# A minibinder against a bacterial transcriptional repressor

The starting design is an 81-residue minibinder that lays a four-stranded sheet and its loops against the helical surface of a bacterial transcriptional repressor. All structures here, and all effects on binding, come from prediction and not from experiment.

Target sequence: MTKPAQTTLRLTPRRQIILEILRERGHLDAYGLLELARRKDPRISLATVYRALAYFRERNLIQGRSFGEGRSHFEVHDAGTGAHAHFVCTRCGKVREVKGKFIRDMEALAQRERFRVTGAHLDLFGLCGDCAAR

Starting binder: MPPIEDILIEQDDEGMLVIIKASSKEIQNKLYDFFSEVAKENPDYKVVDLDGGLNLTLLITPKVTKEELLEVVDEFEKKVQ

The two are predicted to dock like this:
Amino acid sequence: MTKPAQTTLRLTPRRQIILEILRERGHLDAYGLLELARRKDPRISLATVYRALAYFRERNLIQGRSFGEGRSHFEVHDAGTGAHAHFVCTRCGKVREVKGKFIRDMEALAQRERFRVTGAHLDLFGLCGDCAAR
Amino acid sequence: MPPIEDILIEQDDEGMLVIIKASSKEIQNKLYDFFSEVAKENPDYKVVDLDGGLNLTLLITPKVTKEELLEVVDEFEKKVQ
């Protein structure tokens, strides 16, 4: 069941750029977001990125998560599933969302226990393919 | 060990982004409480909990100068030492 948006948005051009990047890429920290945003508008500052993130966070459009001691990563709040899991590379910091059977197995277990999942945080720490091959 | 390890300040025509890295979680909690009280009395300061961990993030209007901000940071450091 999807969760509806609860706020009316005032999307400036720069806020729209930042939101679009989050929708397309997901799981970006503020500096990664700045790098991509500057490809569309080179005058975007880190302060503008943080202002946009604060604006979206206050309206529950995004969520942030820290992975270890690193900076928070942000993603659009996905009301399509109640569970999210990530692979986190401990060498380069790359984060990828876990998909497929693993998530379905966890959801099936929750249903068997008659438990309705409204959220989950599971991080799997290791080495990505590139870091493991080195 | 100083209570603040690092401070990033970025100014533009809309004000300042300030990210303060505390030396410990205990100090971060005190930093959060201190600036929450500042923001309560001064609407030009906004505490934003975006980065987690040992960081405190502030968004500050152009009415506050960098020098005024640094005086407030100094006040915090004196209080916790």

At the center of the interface is the target's Tyr50, surrounded by the binder's Leu17, Ile19, Leu50, Asp51 and Thr57. The binder's Leu50 also reaches the target's Leu53, Ala54 and Phe74, while its Leu59 lies against the target's Arg51.

Polar contacts ring this core. The binder's Glu10 hydrogen-bonds to the backbone of the target's Leu46 and Ala47. Its Asp12 and Glu14 form salt bridges with the target's Arg51, and its Lys46 forms one with the target's Glu58.

Each round makes its swaps in the incumbent, the best binder so far, and is judged against it.

## Round 1: aspartate 49 to glutamine

Predicted binding is essentially unchanged, and the incumbent stays. The binder's Asp49, in a loop, makes a backbone hydrogen bond to the target's Arg57, whereas Gln49 has no lasting contact. That bond appears dispensable.

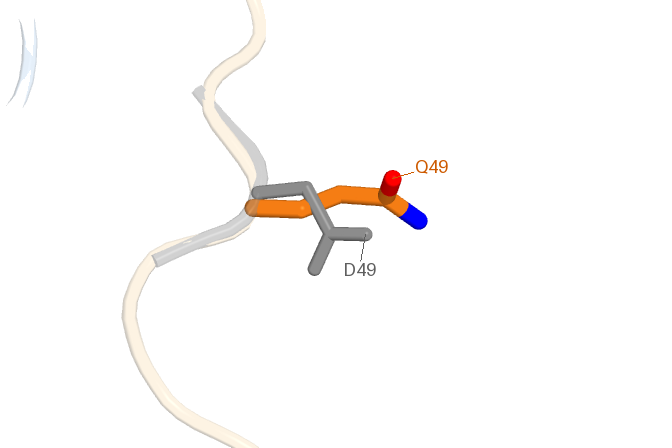
Aspartate 49 to glutamine, with the old side chain gray and the new one orange; target residues, blue in these close-ups, are too distant to appear. In every panel, a dashed line is a polar contact in that particular model; a bond that most other predictions lack is treated as absent in the text.

## Round 2: glutamate 10 to tryptophan, leucine 50 to methionine

This pair gives a poorer predicted binder and is dropped. On the first strand, Trp10 still touches the target's Leu46 but loses the glutamate's backbone hydrogen bonds. Met50 keeps most of the leucine's contacts, missing the target's Ala54. Either loss could be responsible.

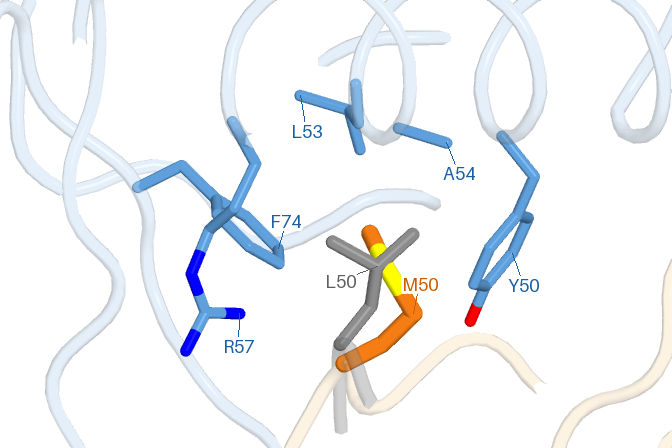
Leucine 50 to methionine, with the target's Tyr50, Leu53, Ala54, Arg57 and Phe74.

## Round 3: glycine 15 to alanine, lysine 46 to alanine

The modelled interface deteriorates, so neither swap is kept. The binder's Ala15 and Glu14 gain contact with the target's Arg51, but Ala46, on the third strand, cannot pair with the target's Glu58. The missing salt bridge is a plausible cause, as is replacing a flexible loop glycine.

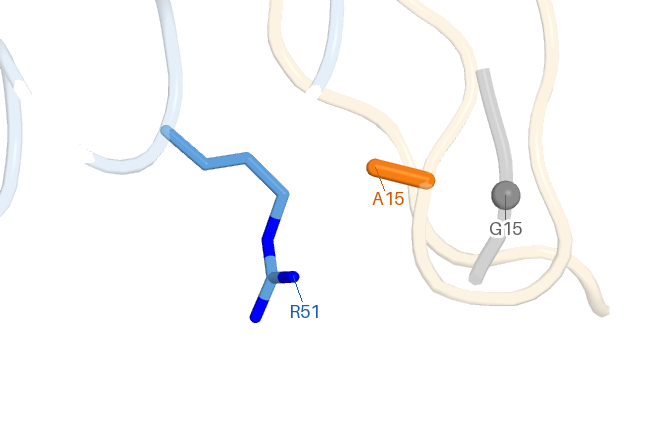
Glycine 15 to alanine, beside the target's Arg51.

## Round 4: aspartate 51 to asparagine

The variant is predicted to bind about as well as the incumbent, which remains. This loop residue trades its hydrogen bond and packing with the target's Tyr50 for a backbone hydrogen bond to the target's Ser72. The binder's Leu50 also leaves the target's Ala54. The loop seems to tolerate more than one arrangement.

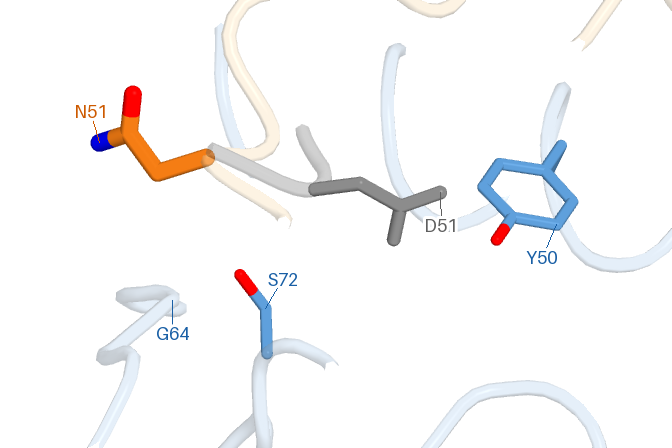
Aspartate 51 to asparagine, with the target's Tyr50, Gly64 and Ser72.

## Round 5: leucine 8 to phenylalanine, leucine 59 to phenylalanine

The result is a better predicted binder, and it becomes the incumbent. Leu8 only grazes the target's Tyr31, whereas Phe8 rests on the target's Leu46. On the fourth strand, Phe59 extends the leucine's contact with the target's Arg51 to Tyr50 and Ala54. The broad rings probably fill space the leucines leave open, though their shares cannot be separated.

Nearby, the binder's Asp51 shifts from the target's Tyr50 toward Gly64 and Arg65, and the binder's Leu50 loses its backbone bond to the target's Ser72.

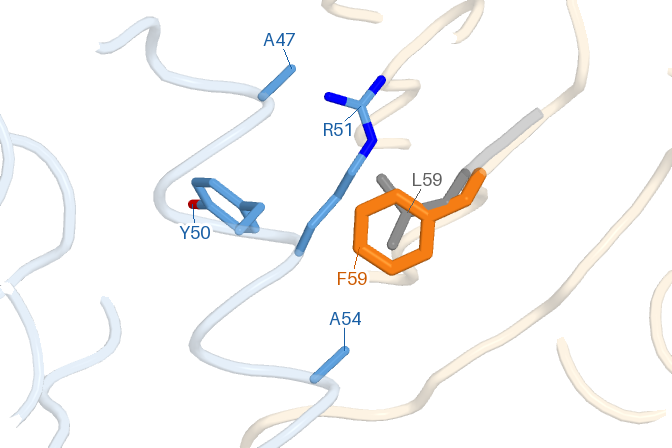
Leucine 59 to phenylalanine, with the target's Ala47, Tyr50, Arg51 and Ala54.

## Round 6: leucine 17 to phenylalanine, lysine 46 to arginine

Together these make a poorer predicted binder and are set aside. Phe17, on the second strand, meets the same target residues as the leucine: Leu46, Ala47 and Tyr50. Arg46 preserves the salt bridge to the target's Glu58. The contacts leave the decline unexplained.

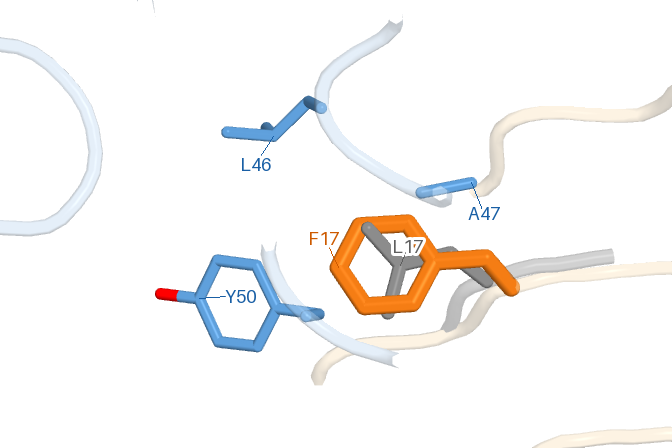
Leucine 17 to phenylalanine, with the target's Leu46, Ala47 and Tyr50.

## Round 7: aspartate 12 to alanine, lysine 21 to leucine

The modelled interface deteriorates sharply, and the pair is rejected. No reliable placement of the binder emerges. In the incumbent, Asp12 pairs with the target's Arg51, while Lys21 merely brushes the target's Glu69. Losing the salt bridge is the likelier explanation, but both swaps remove a charge.

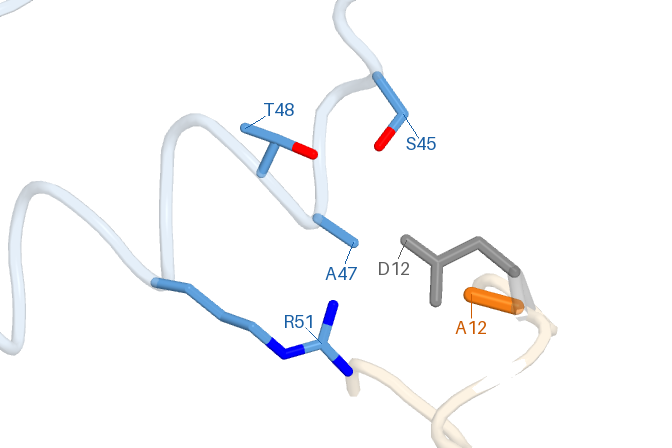
Aspartate 12 to alanine, with the target's Ser45, Ala47, Thr48 and Arg51.

## Round 8: leucine 17 to glutamine, phenylalanine 59 to alanine

A far poorer predicted binder results, with no dependable docked structure, and the incumbent stands. Both original side chains press on the helix carrying the target's Tyr50. Making one polar and cutting the other to a methyl group presumably strips away much of the hydrophobic core.

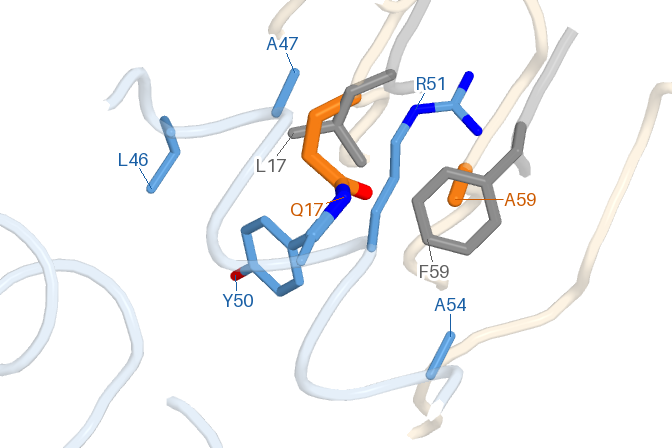
Leucine 17 to glutamine and phenylalanine 59 to alanine, with the target's Leu46, Ala47, Tyr50, Arg51 and Ala54.

## Round 9: glutamate 14 to tyrosine, leucine 17 to isoleucine

Here the modelled interface deteriorates, and both swaps are discarded. Tyr14 gives up the glutamate's salt bridge and hardly reaches the target's Arg51. Ile17, branched closer to its backbone, misses the target's Leu46, and the binder's Glu10 loses its bond to the target's Ala47. Charge and shape may both contribute.

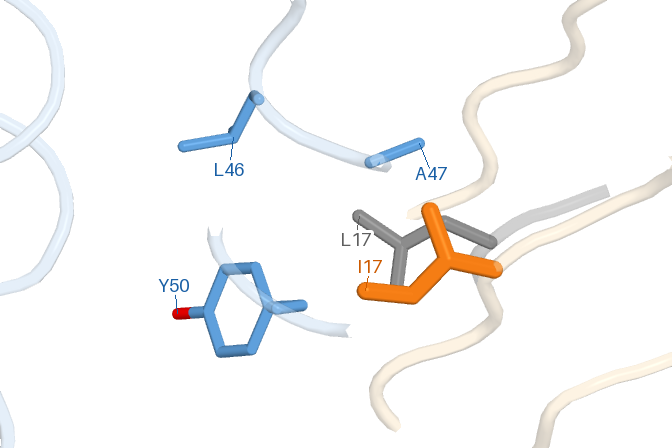
Leucine 17 to isoleucine, with the target's Leu46, Ala47 and Tyr50.

## Round 10: glutamate 10 to lysine, aspartate 51 to asparagine

This is a much poorer predicted binder, too uncertainly placed to read contacts from, and it is not kept. Lysine cannot accept the backbone hydrogen bonds that Glu10 takes from the target's Leu46 and Ala47, at the start of a helix. Suspicion falls there because Asn51 alone is neutral in round 4, although Asp51 has since moved toward the target's Gly64 and Arg65.

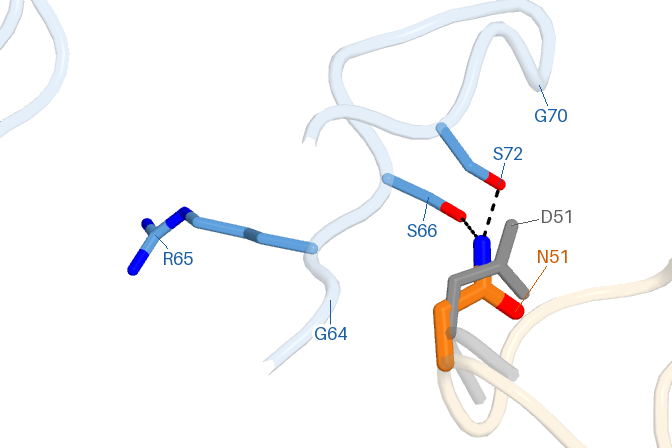
Aspartate 51 to asparagine, with the target's Gly64, Arg65, Ser66, Gly70 and Ser72.

## Round 11: glycine 53 to proline

The modelled interface improves, making this the new incumbent. Gly53 scarcely meets the target's Ser66, whereas Pro53 lies against the target's Glu69. The binder's Asp51 returns to the target's Tyr50, and its Leu50 regains the backbone bond to the target's Ser72. Proline may stiffen the loop in a suitable shape, outweighing several lost contacts, including the salt bridge from the binder's Glu14.

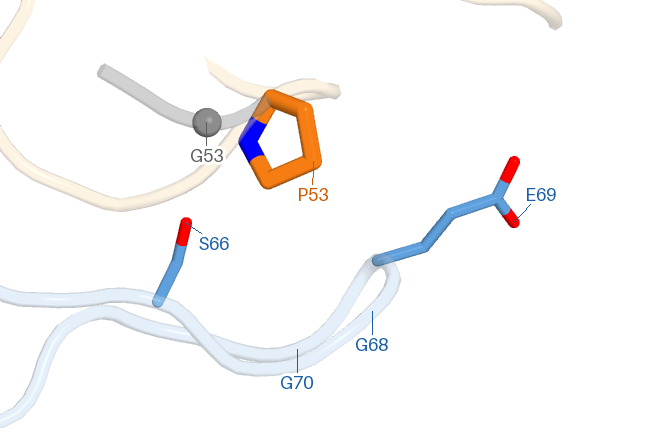
Glycine 53 to proline, with the target's Ser66, Gly68, Glu69 and Gly70.

## Round 12: phenylalanine 8 to valine, phenylalanine 59 to leucine

The variant is a poorer predicted binder, so both phenylalanines stay. Val8 falls short of the target's Leu46, and Leu59 keeps the target's Arg51 but loses Tyr50 and Ala54. Recovery of the binder's Glu14 salt bridge does not compensate. As in round 5, the rings' coverage seems valuable.

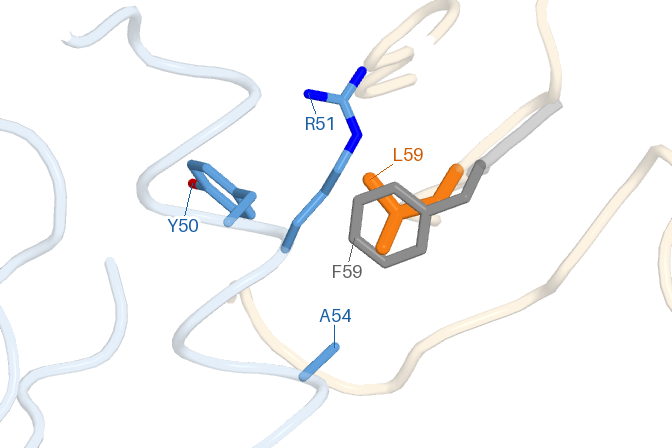
Phenylalanine 59 to leucine, with the target's Tyr50, Arg51 and Ala54.

## Round 13: methionine 1 to glycine, lysine 46 to arginine

These swaps yield a better predicted binder, and both carry forward. Position 1 has no stable target contact either way, and Arg46 maintains the bridge to the target's Glu58. The gains lie elsewhere: the binder's Glu14 again pairs with the target's Arg51, and its Asp49 and Leu50 engage the target's Arg57.

Neither swap can claim the credit alone. Arg46 also appears in round 6, which hints that Phe17 is the liability there.

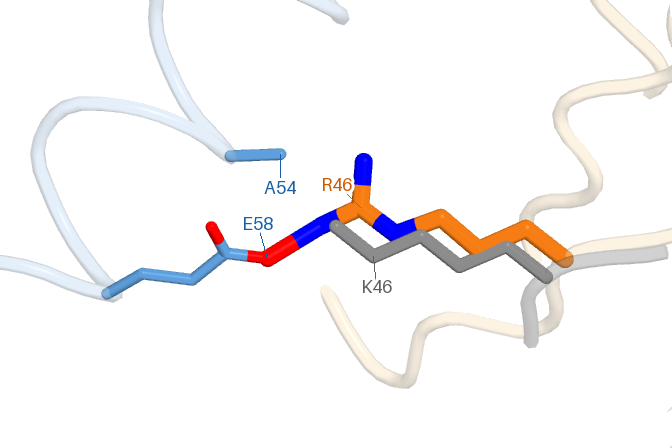
Lysine 46 to arginine, with the target's Ala54 and Glu58.

## Round 14: glutamate 5 to leucine

The modelled interface deteriorates, and the glutamate stays. Neither side chain holds a contact with the target from this spot on the first strand. The binder's Leu50 slips off the target's Arg57, but the link to so remote a swap is unclear.

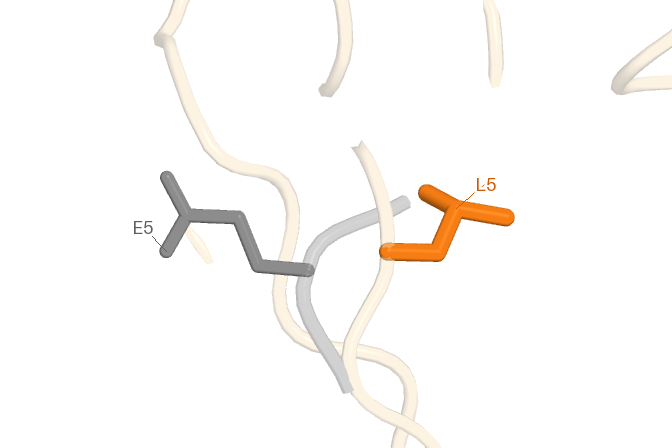
Glutamate 5 to leucine, with no target residue near enough to draw.

## Round 15: isoleucine 60 to threonine, valine 73 to isoleucine

A poorer predicted binder emerges and is passed over. These positions, on the fourth strand and second helix, lie off the interface before and after. Contacts offer no explanation, though the binder's own packing may be disturbed.

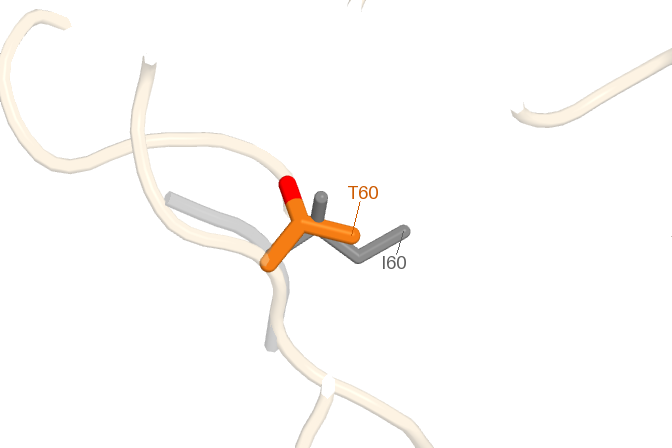
Isoleucine 60 to threonine, with no target residue in range.

## Round 16: isoleucine 19 to leucine, threonine 61 to serine

The modelled interface holds roughly level, leaving the incumbent in place. Leu19 covers the target's Tyr50 as the isoleucine does, and position 61 stays off the interface. The binder's Glu14 salt bridge and its Thr57 contact with the target's Tyr50 disappear at no evident cost.

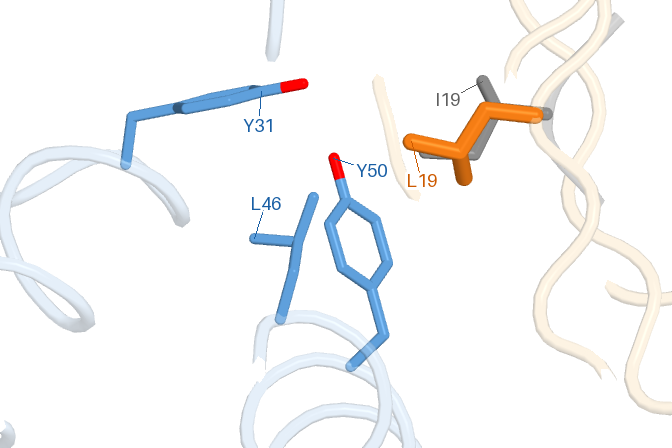
Isoleucine 19 to leucine, with the target's Tyr31, Leu46 and Tyr50.

## Round 17: leucine 50 to methionine, leucine 54 to arginine

Predicted binding barely moves, and the pair is not adopted. Met50 reproduces all the leucine's contacts, which suggests that Trp10 is the greater problem in round 2. Arg54, in the same loop, adds a salt bridge to the target's Glu69, while the binder's Glu14 loses its own. The two may offset each other.

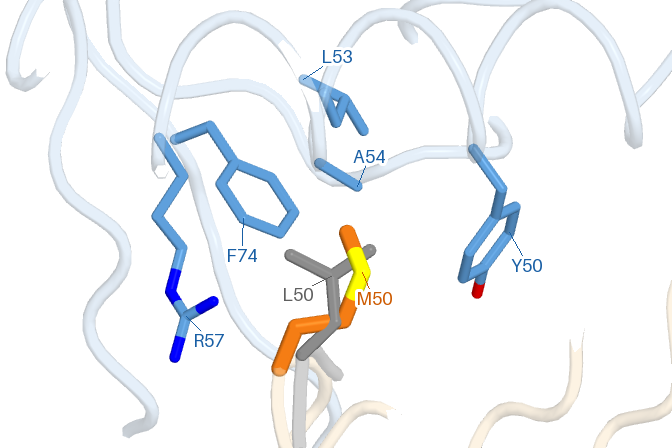
Leucine 50 to methionine, with the target's Tyr50, Leu53, Ala54, Arg57 and Phe74.

## Round 18: aspartate 6 to asparagine, aspartate 49 to glutamine

This predicted binder is on a par with the incumbent, which is retained. Position 6 makes no persistent target contact, and Gln49 keeps the backbone bond to the target's Arg57. The binder's Leu50 loses its hold on the target's Arg57 and Ser72, apparently harmlessly.

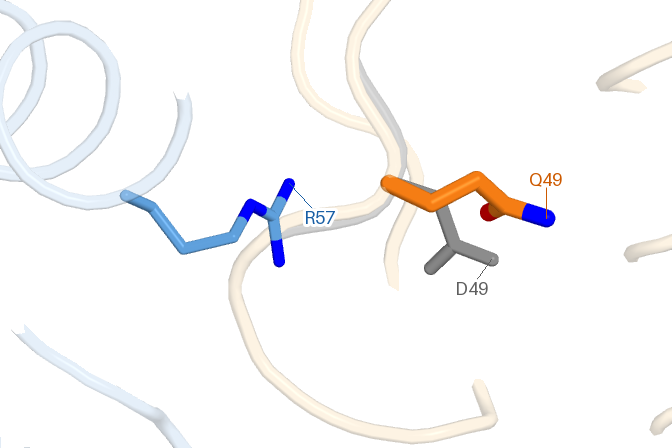
Aspartate 49 to glutamine, beside the target's Arg57.

## Round 19: aspartate 49 to glutamine, threonine 61 to serine

The modelled interface neither improves nor deteriorates appreciably, and the incumbent stays. Gln49 preserves the backbone bond to the target's Arg57, and Ser61, like the threonine, stays clear of the target. The charge at position 49 seems to matter little.

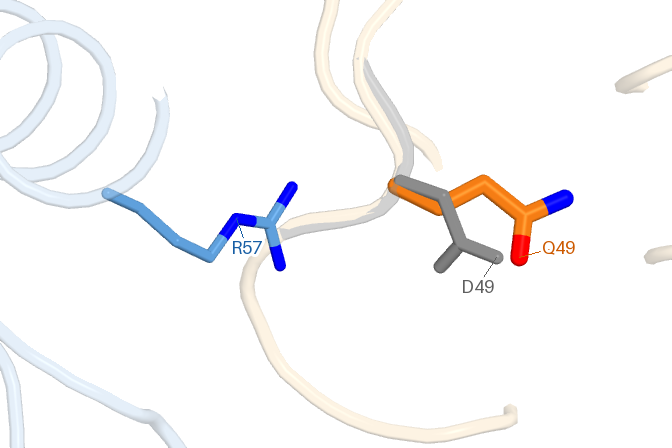
Aspartate 49 to glutamine, with the target's Arg57.

## The final design

The best design comes from round 13 and differs from the start by Gly1, Phe8, Arg46, Pro53 and Phe59. It is a far better predicted binder, with a confidently modelled interface.

Final binder: GPPIEDIFIEQDDEGMLVIIKASSKEIQNKLYDFFSEVAKENPDYRVVDLDGPLNLTLFITPKVTKEELLEVVDEFEKKVQ

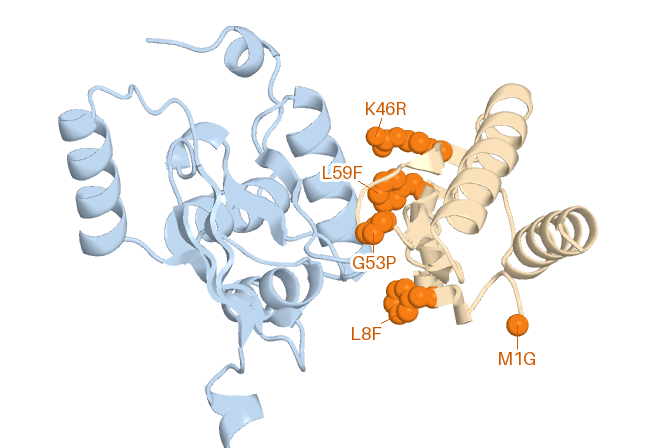
The final complex, with the target pale blue, the binder pale orange and the changed side chains as orange spheres.

## What this target wants from a binder

The predictions favor hydrophobic cover over the target's Leu46, Tyr50 and Ala54. On the binder, that means phenylalanines at 8 and 59, leucine at 17, isoleucine or leucine at 19, and leucine or possibly methionine at 50, reaching the target's Phe74. Proline at binder position 53 suits the loop beside the target's Glu69.

Around the core, they favor the binder's Glu10 at the backbone of the target's Leu46 and Ala47, acidic residues at 12 and 14 facing the target's Arg51, and a basic residue at 46 facing the target's Glu58. The bridge from Glu14 comes and goes, and positions 49 and 61 tolerate the polar swaps tried.

The predictions disfavor shrinking the aromatic pair, replacing Leu17, and removing the charged partners, although this evidence comes from paired swaps. They also counsel care away from the interface, since changes at binder position 5, or at 60 and 73 together, weaken predicted binding without touching the target.